Side-chain changes in a minibinder against molybdopterin-guanine dinucleotide biosynthesis protein B

The surface covered by the binder lay mainly along the C-terminal helix of molybdopterin-guanine dinucleotide biosynthesis protein B from Thiohalophilus sp. and extended to neighbouring loops. It mixed aromatic and small nonpolar side chains with acidic, basic and amide groups. All structures and binding effects described here were computational predictions, not measurements.

Target sequence: MIEAPCPLLGFVGYSGSGKTTLLTQLIALLRERGYQLGVIKHAHHQFDIDYPGKDSYELRHAGASQMLVASQNRWALITETPLQNHDPQLEELIPKLDCDGLDLILVEGFKHAAYTKLEVYRDVVSHSPLYVDDPQIIALITELPTDIDAGLSLLDINNPPAIADFVEAFIQQNRG

Starting binder, 64 residues: MREELRVEIFDPATRRSEPVTVPVGEEVTADKFLGREFVFLYRNDRLYISVDGGPWISFPAKAQ

Structure prediction before any mutation:
């Protein structure tokens, strides 16, 4: 099990399951409830934060290994890893967050990592649900009603407030 | 002999936690935080939590 200094909860599922849309809704609900949230997302393809013509883009592409951009309201650190040659490991990323100010770290992806996860699943996908082979998935988020007999908590993807209640209960159980 | 579970309820607004003792089989209501009510029930080695009057949500209880 991956260790984290605050509660850690993943959202996994096949492409097209609606993970990102759901997470966006849940973040808003949990913030309204007063929780401070960190987010880690597994990006499966190369990505860039900026585009050509921006000062930050030009400075990074001139060869900066690390770029810190700051204003009065936010800052961002970009670290280049050109020689890594493998996907990042979730346990390497957790310490990059300043967890002292966080009540929960939400993770999108890292489905093979050893941590507590919720699966977002749609009945129309051609693959079997991930929970079948992963005992660290503790609930299934799908359209209800469903014929799936998972032996897990079933959460309605069309009821984000109820899913937020589950996540809030998870936070409270994991802090005490 | 009576069994119980100690939990720590966290208030995100004040960032303080308060201990709550949950005797086996008893529903215990914690103080509201930001207008939210939590009810705890401990039985069969599971901790059940109701958030603001909602359905029970349960997890395996930690050994204490």

Each variant was made from, and compared with, the best design so far, termed the template. Changes always refer to the binder.

(1) In P12S/R15P, loop residue Pro12 had rested on the target's Gly34 and Tyr35, and Arg15 had formed a salt bridge with its Asp103. The changes pushed predicted binding downward, and no reliable complex emerged. Loss of the charge pair, or backbone strain from a proline in the second strand, may have been responsible.

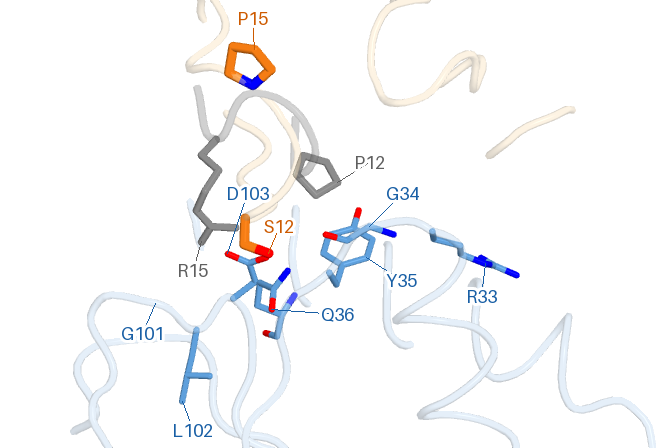
P12S/R15P overlaid on the template's pose near target Gly34, Tyr35 and Asp103, with old side chains gray, new ones orange and target residues blue. These views use one predicted model apiece and draw its polar contacts as dashes; only those that persist from model to model count as bonds in the text.

(2) F10M/L34M replaced Phe10, which lay against the target's Tyr35, Asp103 and Arg175 and made a backbone hydrogen bond to its Gln172, and Leu34, which touched the target's Arg33. The computed effect was a probable impairment, with no dependable pose. Flexible methionine may have substituted poorly for a flat ring, although the changes were not separated.

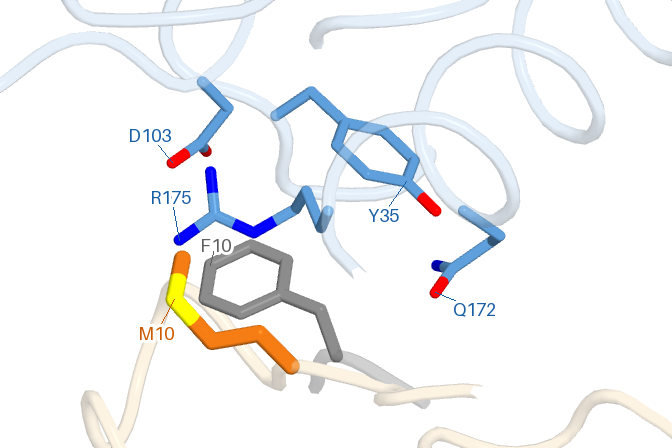
F10M overlaid on the template's pose among target Tyr35, Asp103, Gln172 and Arg175.

(3) E8L/L34G/I57F altered Glu8, which met the target's terminal Gly176, Leu34, beside its Arg33, and Ile57, which covered its Asp165, Phe166 and Ala169. The prediction indicated a likely loss in affinity, and the binder could not be placed with confidence. Glycine may have loosened the binder's loop, but no single change could be blamed.

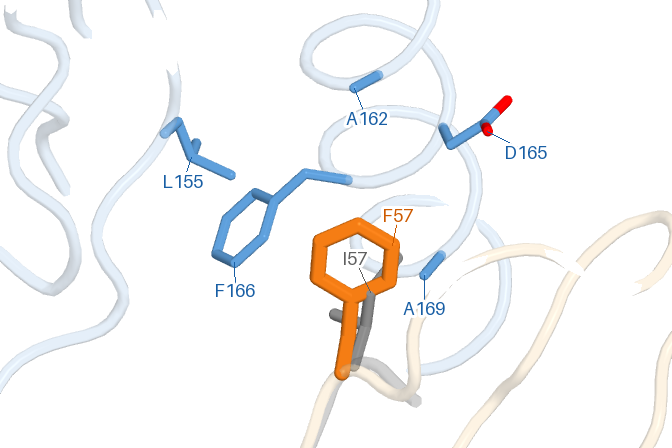
I57F overlaid on the template's pose near target Leu155, Asp165, Phe166 and Ala169.

(4) F10D/I49W exchanged the ring beside the target's Tyr35 and Asp103 for an acid and enlarged Ile49, which sat on its Ala169. Modelled binding was judged worse than the template's, without a credible pose. Aspartate could have repelled the target's Asp103, and tryptophan could have crowded the helix.

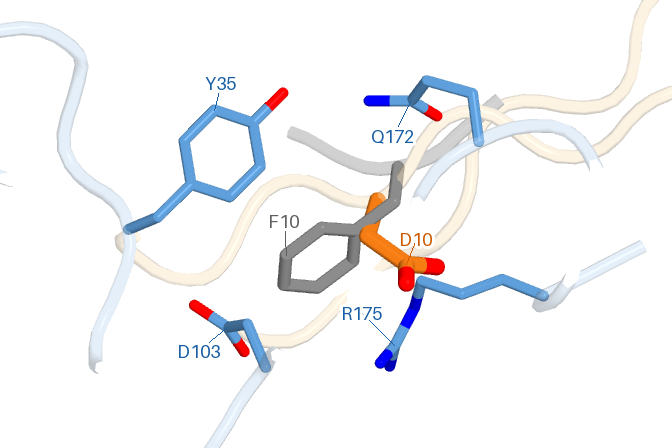
F10D overlaid on the template's pose beside target Tyr35, Asp103 and Arg175.

(5) F10Y/V51A added a hydroxyl to Phe10, near the target's Asp103 and Arg175, and shortened Val51, which contacted its Asp165. The variant showed poorer predicted binding and no settled arrangement. Alanine may have left a gap against the helix, but the pairing obscured each change's effect.

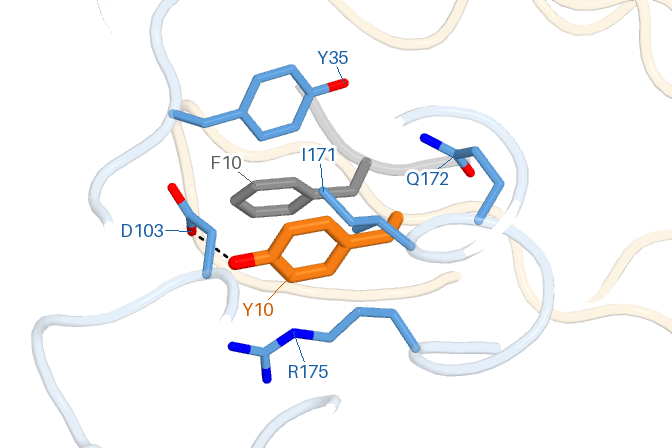
F10Y with target Tyr35, Asp103, Ile171, Gln172 and Arg175.

(6) I9F enlarged a first-strand residue that only grazed the target's Gln172. This change alone drove expected binding downward and left the pose uncertain. So marginal an original contact offered no explanation.

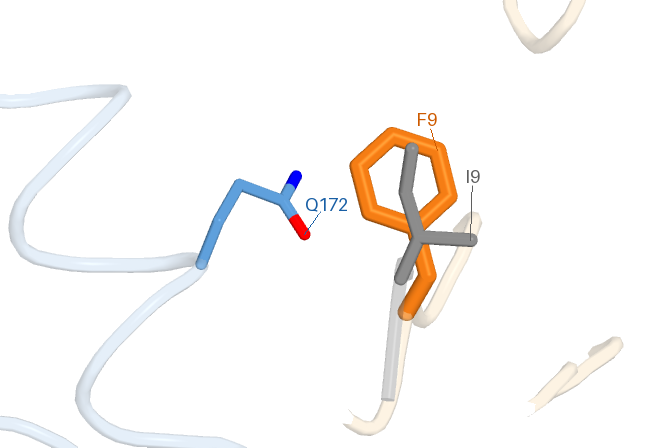
I9F overlaid on the template's pose next to target Gln172.

(7) F10M/R36S/V51I altered Phe10 and Val51, adjoining the target's Tyr35 and Asp165 respectively, and Arg36, which formed salt bridges with its Asp165 and Glu168 while lying against its like-charged Arg33. A probable impairment was computed, and no trustworthy complex formed. Serine could not retain those salt bridges, which was one plausible cause.

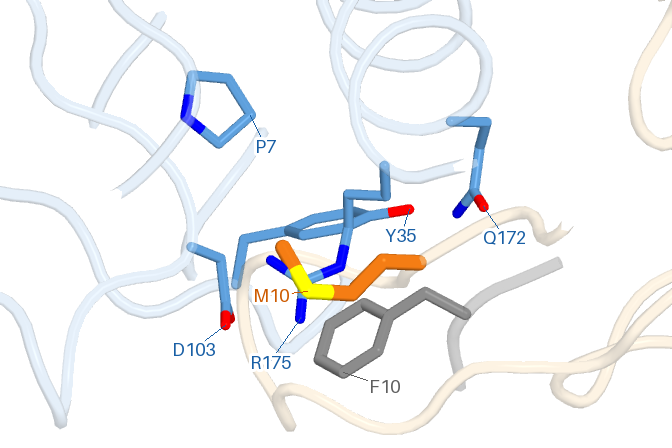
F10M overlaid on the template's pose near target Tyr35, Asp103 and Arg175.

(8) P12Y/F38R/K62Q replaced Pro12, at the target's Gly34 and Tyr35, Phe38, which lay across its Glu168 and Gln172, and Lys62, which brushed its Gly176. The model suggested a loss in affinity and gave no firm placement. Tyrosine may have been too bulky for the loop, or arginine a poor replacement for a packing ring.

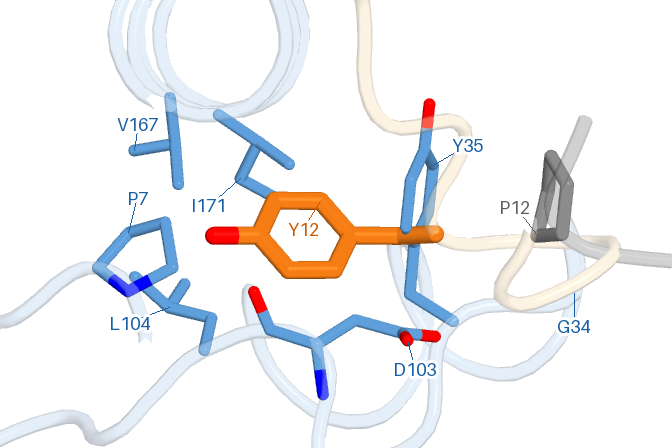
P12Y overlaid on the template's pose near target Gly34, Tyr35, Asp103 and Ile171.

(9) R36E/F59V reversed the charge facing the target's Asp165 and Glu168 and shrank Phe59, which spanned its Phe166, Ala169, Phe170 and Gln173. Predicted binding was judged inferior to the template's, with no reliable pose. Repulsion between acids and reduced nonpolar coverage were both plausible causes.

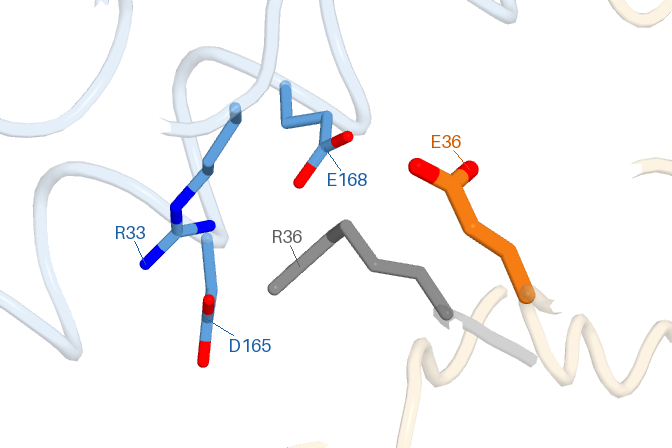
R36E overlaid on the template's pose facing target Arg33, Asp165 and Glu168.

(10) I57F, now alone, enlarged the sixth-strand residue over the target's Asp165, Phe166 and Ala169. The variant showed better predicted binding and became the template. Phe57 kept the target's Asp165 and Phe166, left Ala169 and reached Leu155. This wider nonpolar reach apparently outweighed losing the binder's Arg36 salt bridge to the target's Asp165 and its Pro60 backbone hydrogen bond to the target's Gln173.

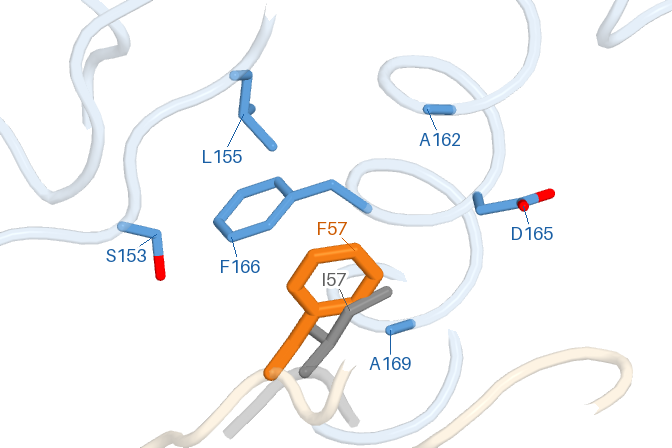
I57F with target Leu155, Asp165, Phe166 and Ala169.

(11) P12M/V51H replaced Pro12, against the target's Gly34 and Tyr35, and Val51, at its Asp165. The changes pushed predicted binding sharply downward, and no convincing complex remained. The loop may have needed proline's rigidity, or histidine may have fitted the compact valine site poorly.

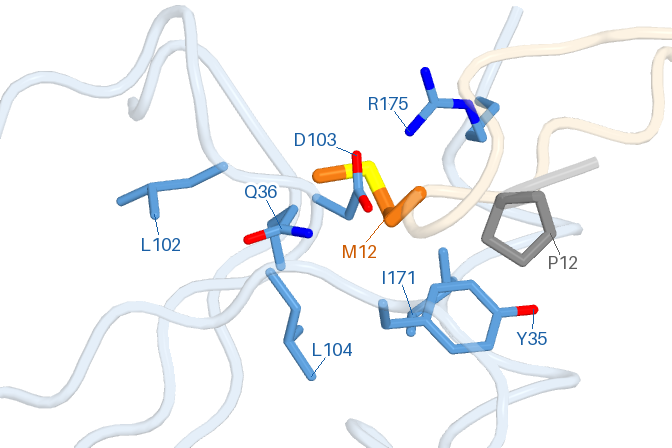
P12M overlaid on the template's pose near target Tyr35, Asp103, Ile171 and Arg175.

(12) I9F/F10Y combined changes to Ile9, at the fringe of the target's Gln172, and Phe10, against its Tyr35, Asp103 and Arg175. The computed result was a probable improvement, and both were carried forward. Phe9 packed against the target's Gln172, while Tyr10 left Tyr35 and hydrogen-bonded to Asp103 and Arg175, polar partners suited to a hydroxyl. The binder's Arg15 and Phe40 gained contact with the target's Gly101 and Gln172 respectively, though Pro12 lost the target's Gly34. Both changes had appeared in unfavourable variants, so their value presumably depended on each other or on the surrounding sequence.

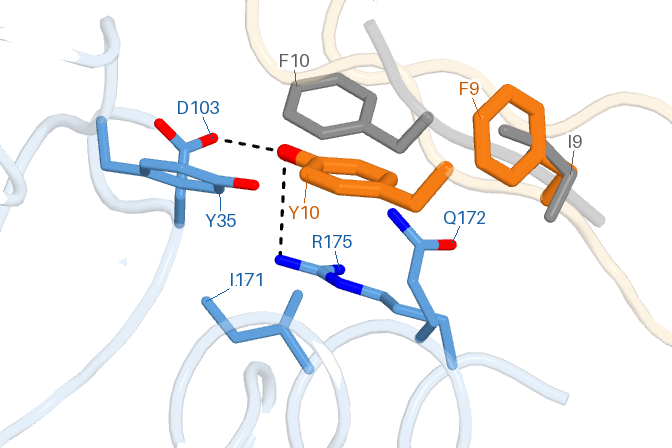
I9F/F10Y with target Tyr35, Asp103, Gln172 and Arg175.

(13) T21I altered a second-strand threonine that had no persistent contact with the target. The prediction pointed to a large loss in affinity, with no secure pose. Interface contacts did not explain this, and an effect on the binder's own fold remained conjecture.

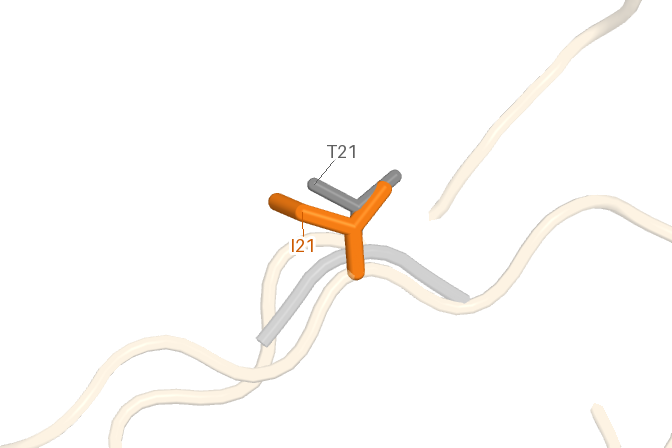
T21I overlaid on the template's pose, with no target residue near enough to be drawn.

(14) F40Y/F59I changed Phe40, on the target's Gln172, and Phe59, which by then covered its Ile138, Phe166, Ala169, Phe170 and Gln173. Modelled binding was judged far worse than the template's. Tyr40 scarcely reached the target's Gln172, and Ile59 retained only Phe166 and Gln173. Contacts were also rearranged elsewhere, but the shrunken coverage of this hydrophobic patch seemed the likeliest cause.

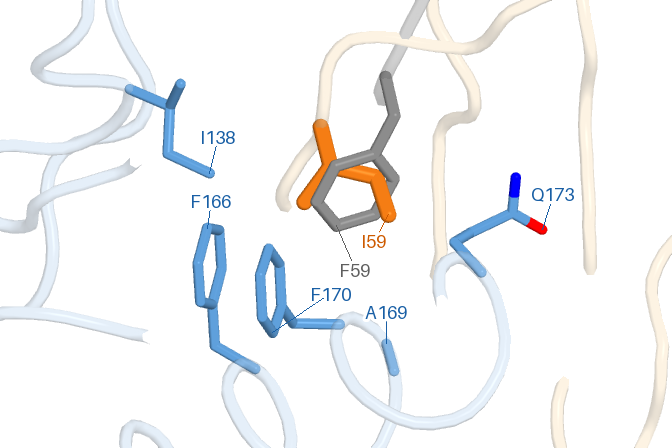
F59I with target Ile138, Phe166, Ala169, Phe170 and Gln173.

(15) V7T/E8L/F40Y altered Val7, which had no lasting target contact, Glu8, on the target's Gly176, and Phe40, on its Gln172. The variant showed better predicted binding and became the template. Thr7 stayed clear of the target, Leu8 kept Gly176, and Tyr40 hydrogen-bonded to the amide-bearing Gln172, a plausible but unisolated source of the gain. The binder's Ser17 bonded to the backbone of the target's Arg175, and its Phe33 reached the target's Gly34. Tyr10 gained the target's Ile171 but lost its hydrogen bond to Arg175.

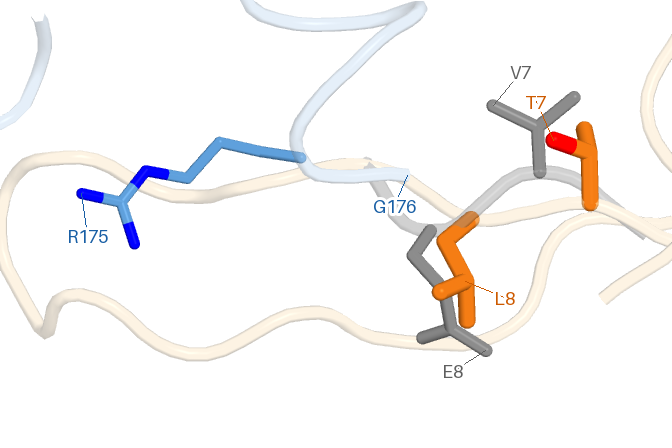
V7T/E8L near target Arg175 and Gly176.

(16) F9K/K62F replaced Phe9, packed against the target's Gln172, and Lys62, which lightly touched its Gln173 and Asn174. The changes drove expected binding steeply downward. Neither new residue held a steady contact, the binder shifted, and Tyr10 lost its hydrogen bond to the target's Asp103. The ring at position 9 may have helped seat the first strand, and phenylalanine at 62 may have suited the polar helix end poorly.

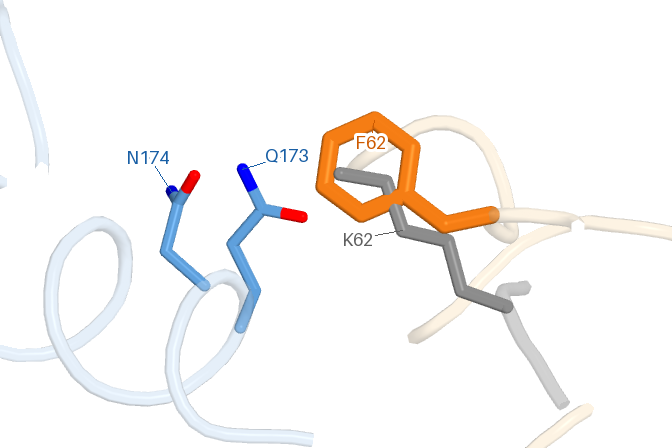
K62F near target Gln173 and Asn174.

(17) S17Y/R36E replaced Ser17, bonded to the backbone of the target's Arg175, and Arg36, which bonded to the backbone of its Arg33 and paired with its Glu168. A severe impairment was computed, without a dependable pose. As in the ninth variant, glutamate probably faced repulsion from the target's acids, though the bulky tyrosine could also have interfered.

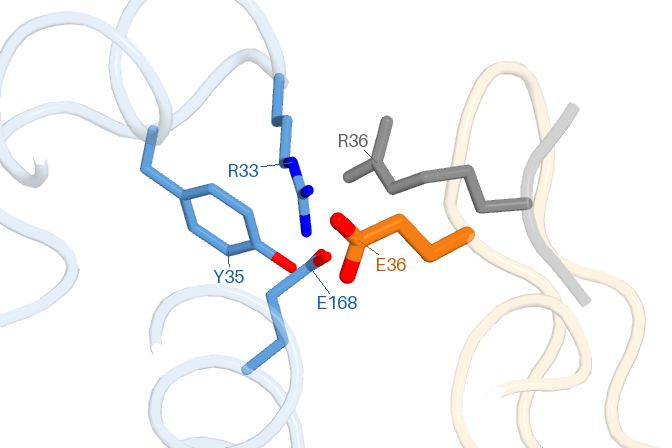
R36E overlaid on the template's pose near target Arg33, Tyr35 and Glu168.

(18) L8E/F57I restored the starting residues in place of Leu8, on the target's Gly176, and Phe57, on its Leu155, Asp165, Phe166 and Ala169. The prediction indicated a likely gain in affinity, and both changes were kept. Glu8 still met the target's Gly176, and Ile57 gave up only Leu155. The binder's Lys62 gained a hydrogen bond to the backbone of the target's Gln173, while Ser17 lost its bond to the target's Arg175. These contacts did not clearly explain the gain, but the earlier advantage of Phe57 appeared to depend on context.

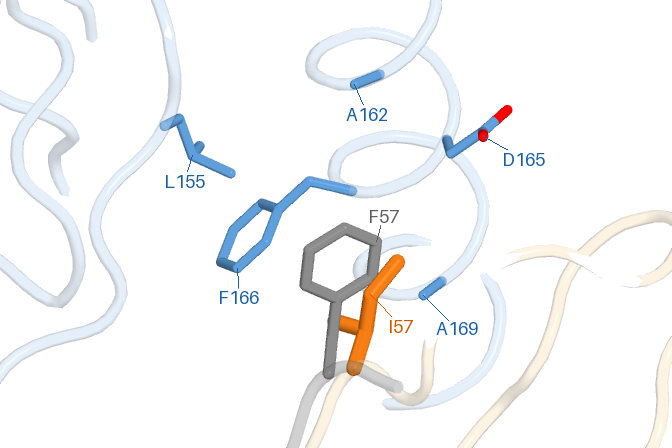
F57I with target Leu155, Asp165, Phe166 and Ala169.

This last variant was the best overall. It differed from the start by V7T/I9F/F10Y/F40Y and had a confidently modelled interface, with far better predicted binding.

Final binder: MREELRTEFYDPATRRSEPVTVPVGEEVTADKFLGREFVYLYRNDRLYISVDGGPWISFPAKAQ

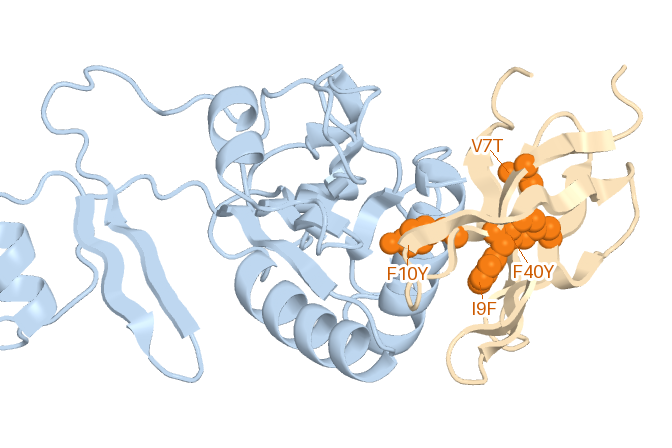
The final complex, with the target pale blue, the binder pale orange and side chains differing from the start as orange spheres.

Taken together, the predictions favoured nonpolar coverage of the target's C-terminal helix. A broad ring at binder position 59 spanned the target's Phe166, Ala169 and Phe170, supported by the binder's Phe38 and compact Ile49, Val51 and Ile57. Around the target's Gln172, they favoured the combination of Phe9, a hydrogen-bonding Tyr40 and the backbone of Tyr10, whose hydroxyl engaged the target's Asp103. The binder's Arg15 and Arg36 complemented the target's Asp103 and Glu168, Pro12 rested on its Tyr35, and Lys62 bonded to backbone at its C-terminal end.

The predictions disfavoured variants that placed acids at binder positions 10 or 36, shrank Phe59, or replaced Pro12 or Val51, although these changes always came with others. Isoleucine at 21 was disfavoured on its own, despite lying away from the interface. Aromatic enlargement at 9 and 57 was favoured only in some backgrounds, so neither could be adopted without regard to the rest of the binder.